# Mutational analysis of an antibody Fv designed against a DUF3310 protein

The target was a bacterial DUF3310 domain-containing protein.

Target sequence: MNDKNETTNPEYYRKWNIEPAVYIMENGLEFWRGNIIKYASRAGYKLYEGNDYFESEIKDLRKLIEYAEMRIEQIDFADNDGK

Starting Fv, with VH and VL each numbered sequentially: VH: QVQLQQSGAELVKPGASVKLSCKASGYTFTFFDMYWVKQRPGQGLEWIGEIDPQDGDTNFNEKFKSKATLTVDKSSSTAYMQLSSLTSEDSAVYYCTRDSRVQYWGQGTLVTVSA VL: DIQMTQSPASLSVSVGETVTITCRASENVDDRLAWYQQKQGKSPQLLVYAASNLADGVPSRFSGSGSGTQYSLKINSLQSEDFGSYYCQHYFELPYTFGGGTKLEIK

Each effect was judged from a computed model of the interface, so structures and outcomes alike are predictions, not measurements.

## Round 1. VH Asp52→Val

VH Asp52→Val was predicted to destabilize the complex severely. In CDR-H2, the aspartate had formed salt bridges with target Lys38, Arg42 and Lys63 and a hydrogen bond to target Tyr39. The mutant could not be placed reliably on the target, probably because valine offered this basic cluster neither a countercharge nor a hydrogen-bond acceptor. The starting Fv remained the parent sequence.

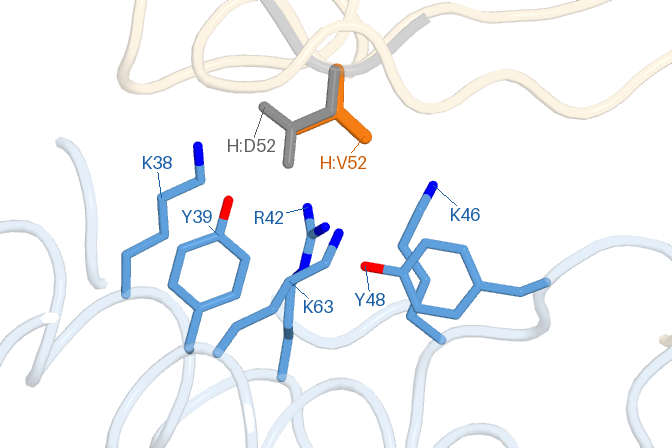
VH Asp52→Val, with the old side chain in gray, the new one in orange, and target Lys38, Tyr39, Arg42 and Lys63 among the residues in blue. The close-ups each come from a single predicted structure, whose polar contacts are dashed; a bond that most other predictions lack is treated as absent in the text.

## Round 2. VH Asp55→Tyr

The predicted effect of VH Asp55→Tyr was strongly negative, and the mutation was discarded. This CDR-H2 aspartate had paired with target Lys63. No dependable binding geometry emerged with tyrosine, so the lost charge and the added bulk were both plausible causes.

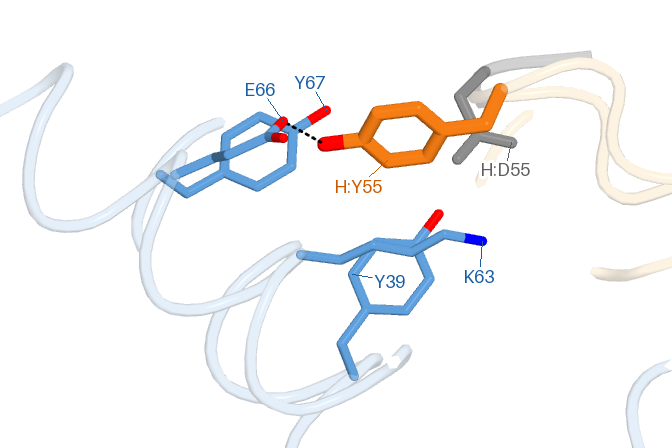
VH Asp55→Tyr beside target Tyr39, Lys63, Glu66 and Tyr67.

## Round 3. VL Tyr49→His and VL Leu94→Asn

With VL Tyr49→His and VL Leu94→Asn, the modelled interface deteriorated sharply, and neither was kept. The framework tyrosine had rested against target Arg14, and the CDR-L3 leucine against target Leu47, Tyr48 and Glu49. Smaller or more polar side chains may have covered these surfaces poorly, but the mutant's placement was uncertain and the two effects could not be separated.

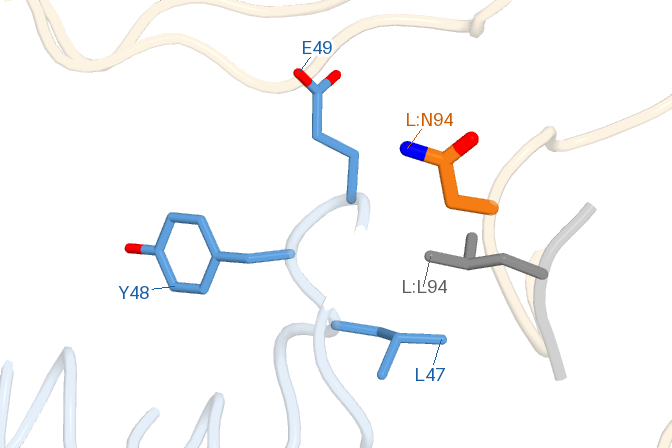
VL Leu94→Asn with target Leu47, Tyr48 and Glu49.

## Round 4. VH Asp52→Tyr and VL Arg32→Asn

Combining VH Asp52→Tyr with VL Arg32→Asn was predicted to destabilize the complex greatly, leaving the parent sequence unchanged. The pair removed the carboxylate facing target Lys38, Arg42 and Lys63, along with a CDR-L1 side chain that had touched target Asn9. No convincing arrangement of the complex resulted. Given round 1, losing the aspartate may have been sufficient.

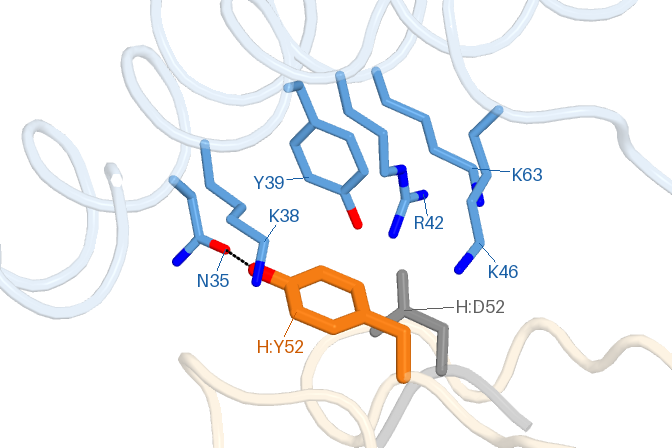
VH Asp52→Tyr amid target Asn35, Lys38, Tyr39, Arg42 and Lys63.

## Round 5. VH Thr30→Lys and VL Phe92→Arg

VH Thr30→Lys and VL Phe92→Arg had a negative predicted effect and were dropped. In CDR-H1, lysine preserved the backbone hydrogen bond to target Lys38. In CDR-L3, phenylalanine had leaned on target Lys4, whereas arginine only grazed target Leu47 and Tyr53. Other VL residues gained contacts with target Tyr53, but losses included the salt bridge from VH Glu50 to target Lys46. Extra positive charge may have suited this lysine-rich surface poorly.

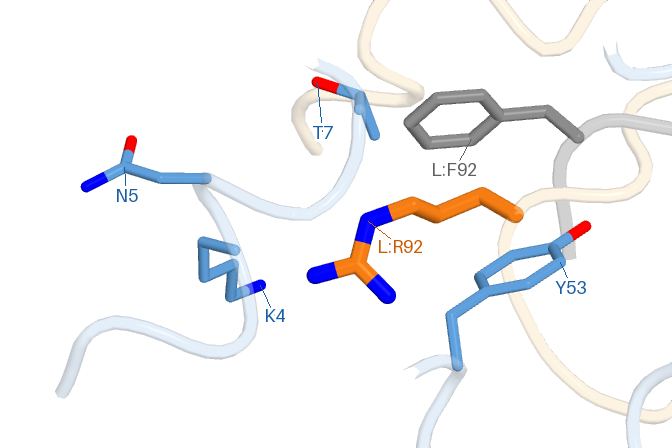
VL Phe92→Arg near target Lys4, Asn5, Thr7 and Tyr53.

## Round 6. VH Glu50→Val and VH Asp57→Ile

After VH Glu50→Val and VH Asp57→Ile, the modelled interface deteriorated drastically, so both were rejected. Within CDR-H2, Glu50 had paired with target Lys46, and Asp57 with target Lys59 and Lys63. The mutant had no well-defined position on the target, plausibly because hydrophobic side chains could not balance those lysines.

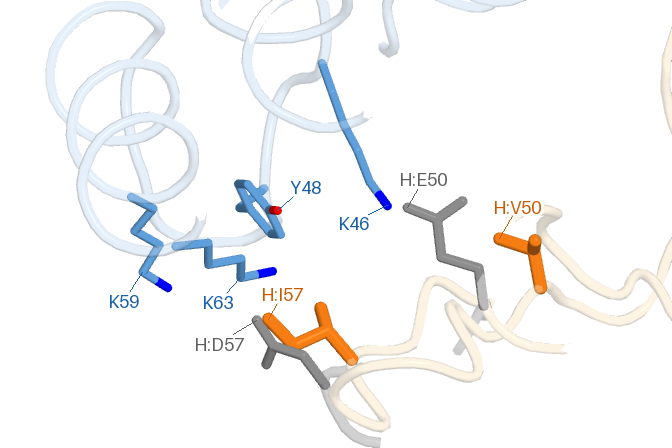
VH Glu50→Val and Asp57→Ile with target Lys46, Tyr48, Lys59 and Lys63.

## Round 7. VH Phe31→Ser and VH Asp52→Leu

For VH Phe31→Ser with VH Asp52→Leu, the predicted effect was heavily negative, and the parent sequence stood. Serine removed a CDR-H1 ring that had contacted target Ile24 and Met25, while leucine removed the charge facing the basic cluster. As with valine and tyrosine at VH 52, no reliable complex was obtained. This suggested a need for the aspartate, although serine's share remained unknown.

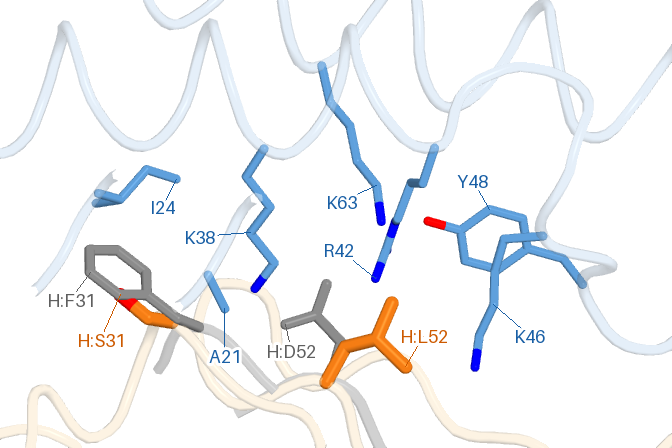
VH Phe31→Ser and Asp52→Leu with target Ala21, Ile24, Lys38, Arg42 and Lys63.

## Round 8. VH Phe32→Tyr

VH Phe32→Tyr was predicted to stabilize the complex and entered the parent sequence. The CDR-H1 phenylalanine had lain against target Ala21 and Met25. Tyrosine instead contacted target Tyr13, Glu19 and Ala21 and hydrogen-bonded to Glu19, which lost its bond to the backbone of VH Arg101. VH Phe31 also gained contact with target Ala21. The added hydroxyl probably helped by supplying a polar partner while preserving aromatic packing.

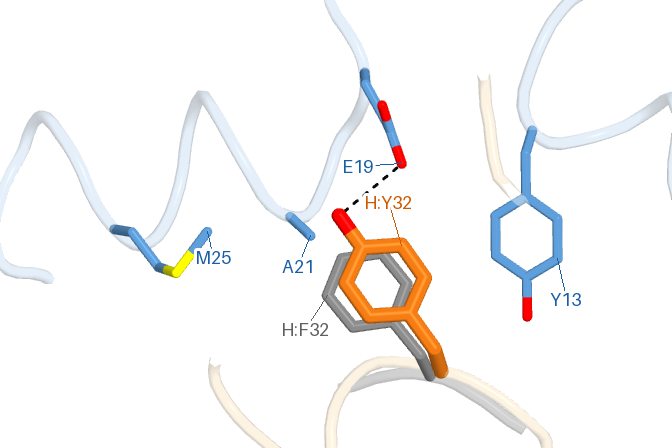
VH Phe32→Tyr against target Tyr13, Glu19, Ala21 and Met25.

## Round 9. VH Phe31→Leu and VL Asp31→Pro

With VH Phe31→Leu and VL Asp31→Pro, the modelled interface improved, and both were carried forward. Leucine retained the ring's hydrophobic contacts with Ala21, Ile24 and Met25 on a target helix. In CDR-L1, aspartate had made no consistent contact, and proline only brushed target Glu11. A better fit by leucine, a stiffer loop or less negative charge near Glu11 could each have contributed, but the contacts did not settle this.

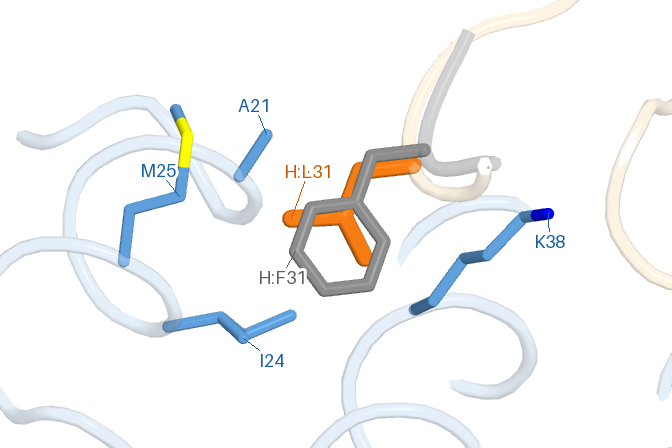
VH Phe31→Leu beside target Ala21, Ile24, Met25 and Lys38.

## Round 10. VH Leu31→Ile

VH Leu31→Ile was predicted to destabilize the complex markedly, so leucine stayed. Isoleucine still reached target Ala21 and Met25 but lost Ile24. Because the two side chains are isomers, shape was the likely cause: branching closer to the backbone may have kept isoleucine from filling this hydrophobic patch.

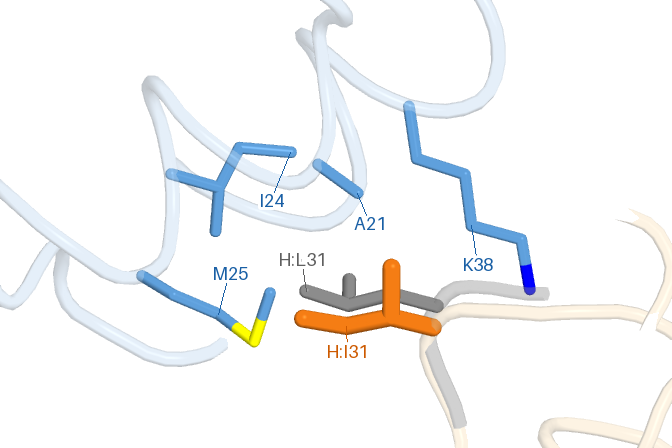
VH Leu31→Ile beside target Ala21, Ile24, Met25 and Lys38.

## Round 11. VL Arg32→His

The predicted effect of VL Arg32→His was essentially neutral, and arginine was retained. Its hydrogen bond to the backbone of target Asn9 gave way to a marginal contact between histidine and target Glu11. That bond therefore appeared to contribute little.

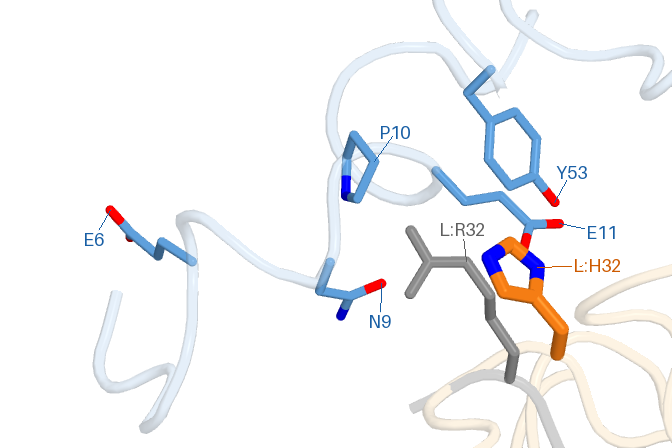
VL Arg32→His near target Asn9, Pro10, Glu11 and Tyr53.

## Round 12. VH Ser100→Gly and VL Tyr91→Thr

Together, VH Ser100→Gly and VL Tyr91→Thr had a positive predicted effect and joined the parent sequence. In CDR-H3, serine had scarcely reached target Glu19, whereas glycine made a backbone hydrogen bond to target Arg14. In CDR-L3, threonine kept the hydrogen bond to target Glu11 and packed against that residue instead of target Tyr12 and Tyr13.

VH Asp33 also gained a hydrogen bond to target Tyr12, and VH Asp99 a salt bridge to target Arg14, though it now lay near the like-charged Glu11. The smaller residues may have let the loops settle more closely, but neither was tested alone.

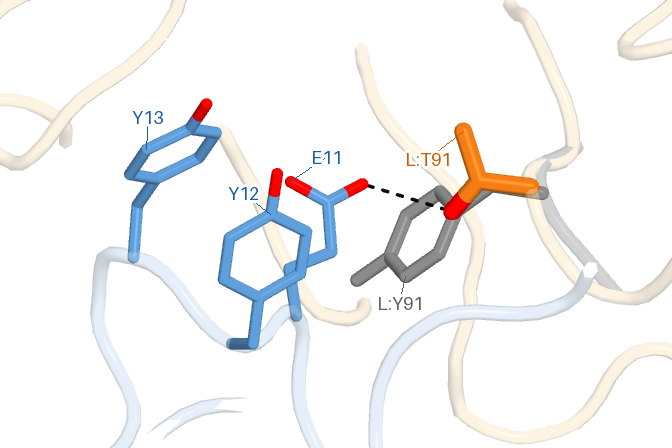
VL Tyr91→Thr with target Glu11, Tyr12 and Tyr13.

## Round 13. VH Asp99→Glu and VL Asn28→Leu

On introducing VH Asp99→Glu and VL Asn28→Leu, the modelled interface deteriorated, and the pair was set aside. The longer CDR-H3 acid kept the salt bridge to target Arg14 and stayed near target Glu11, but lost its packing against target Tyr13. Neither residue at VL 28, in CDR-L1, engaged the target consistently. Elsewhere, VL Arg32 lost its hydrogen bond to target Asn9, and VL Glu93 its salt bridge to target Lys4. This round alone could not assign the cause.

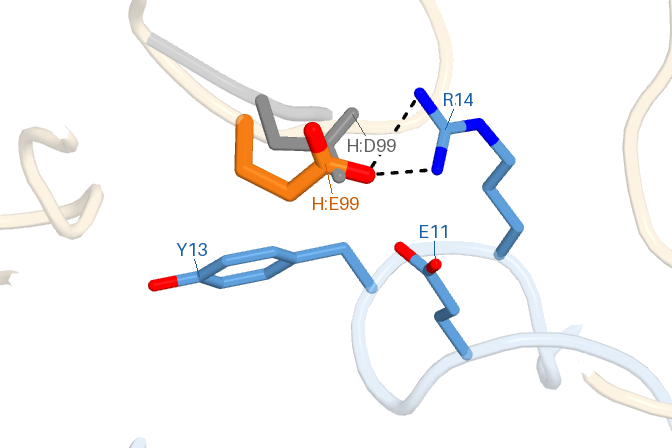
VH Asp99→Glu with target Glu11, Tyr13 and Arg14.

## Round 14. VH Gln54→Asn and VH Asp99→Glu

VH Gln54→Asn with VH Asp99→Glu left predicted stability about the same, and neither was adopted. The CDR-H2 glutamine had nestled among target Phe31, Asn35, Tyr39 and Tyr67, hydrogen-bonding to the last. Asparagine instead hydrogen-bonded to Asn35, Tyr39 and Tyr67. Glutamate kept contact with target Tyr13 but lost both the Arg14 salt bridge and the unfavorable approach to Glu11. The VH Arg101 backbone gained a bond to target Arg14, while VL Glu93 again lost its salt bridge. Gains and losses may have cancelled.

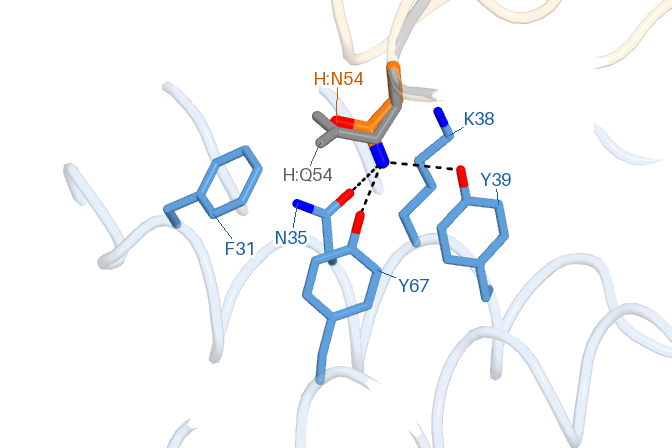
VH Gln54→Asn among target Phe31, Asn35, Tyr39 and Tyr67.

## Round 15. VH Asp99→Glu

Alone, VH Asp99→Glu had a negligible predicted effect and was not retained. Glutamate kept target Tyr13, moved clear of target Glu11 and exchanged the Arg14 salt bridge for a hydrogen bond to target Tyr12. The VH Arg101 backbone again bonded to Arg14. By inference, the decline in round 13 arose from VL Asn28→Leu or from the combination.

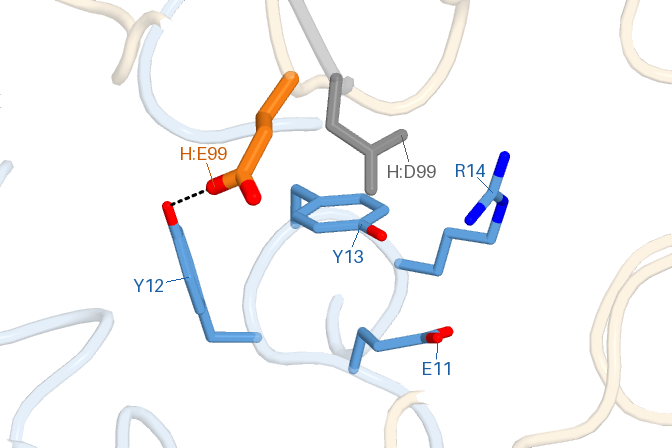
VH Asp99→Glu with target Glu11, Tyr12, Tyr13 and Arg14.

## The final design and the target's preferences

The best design was the parent sequence established in round 12, carrying VH Phe31→Leu, Phe32→Tyr and Ser100→Gly with VL Asp31→Pro and Tyr91→Thr. Its interface was modelled with confidence and was greatly improved over that of the starting Fv.

Final sequence: VH: QVQLQQSGAELVKPGASVKLSCKASGYTFTLYDMYWVKQRPGQGLEWIGEIDPQDGDTNFNEKFKSKATLTVDKSSSTAYMQLSSLTSEDSAVYYCTRDGRVQYWGQGTLVTVSA VL: DIQMTQSPASLSVSVGETVTITCRASENVDPRLAWYQQKQGKSPQLLVYAASNLADGVPSRFSGSGSGTQYSLKINSLQSEDFGSYYCQHTFELPYTFGGGTKLEIK

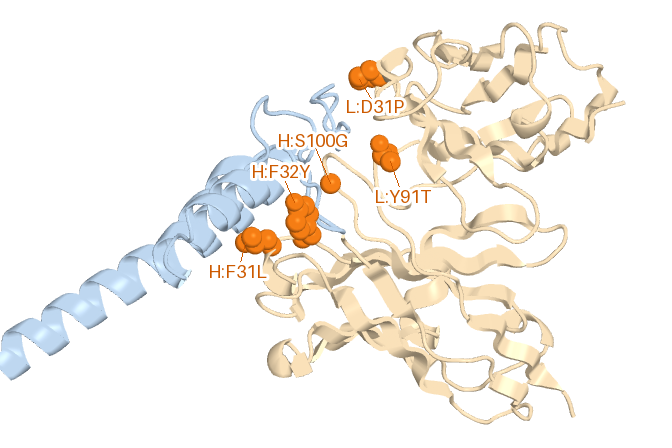
The final complex, with the target in pale blue, the Fv in pale orange and side chains differing from the start as orange spheres.

Above all, the predictions favored an acidic CDR-H2, with VH Asp52 facing target Lys38 and Arg42, VH Asp55 facing Lys63, and VH Asp57 facing Lys59 and Lys63. VH Asp33, never mutated, extended this network to target Arg42 and Lys46. In CDR-H1 they favored leucine at VH 31 for the hydrophobic helix patch, and tyrosine at VH 32 to combine packing with a hydrogen bond to target Glu19. Small residues at VH 100 and VL 91 were favored as a pair, as was keeping VL Tyr49 and Leu94 for packing.

VL 32 tolerated histidine, and VH 99 accepted either acid. The predictions argued against replacing the CDR-H2 acids with aliphatic or aromatic residues, placing isoleucine at VH 31, or adding positive charge at VH 30 and VL 92 together.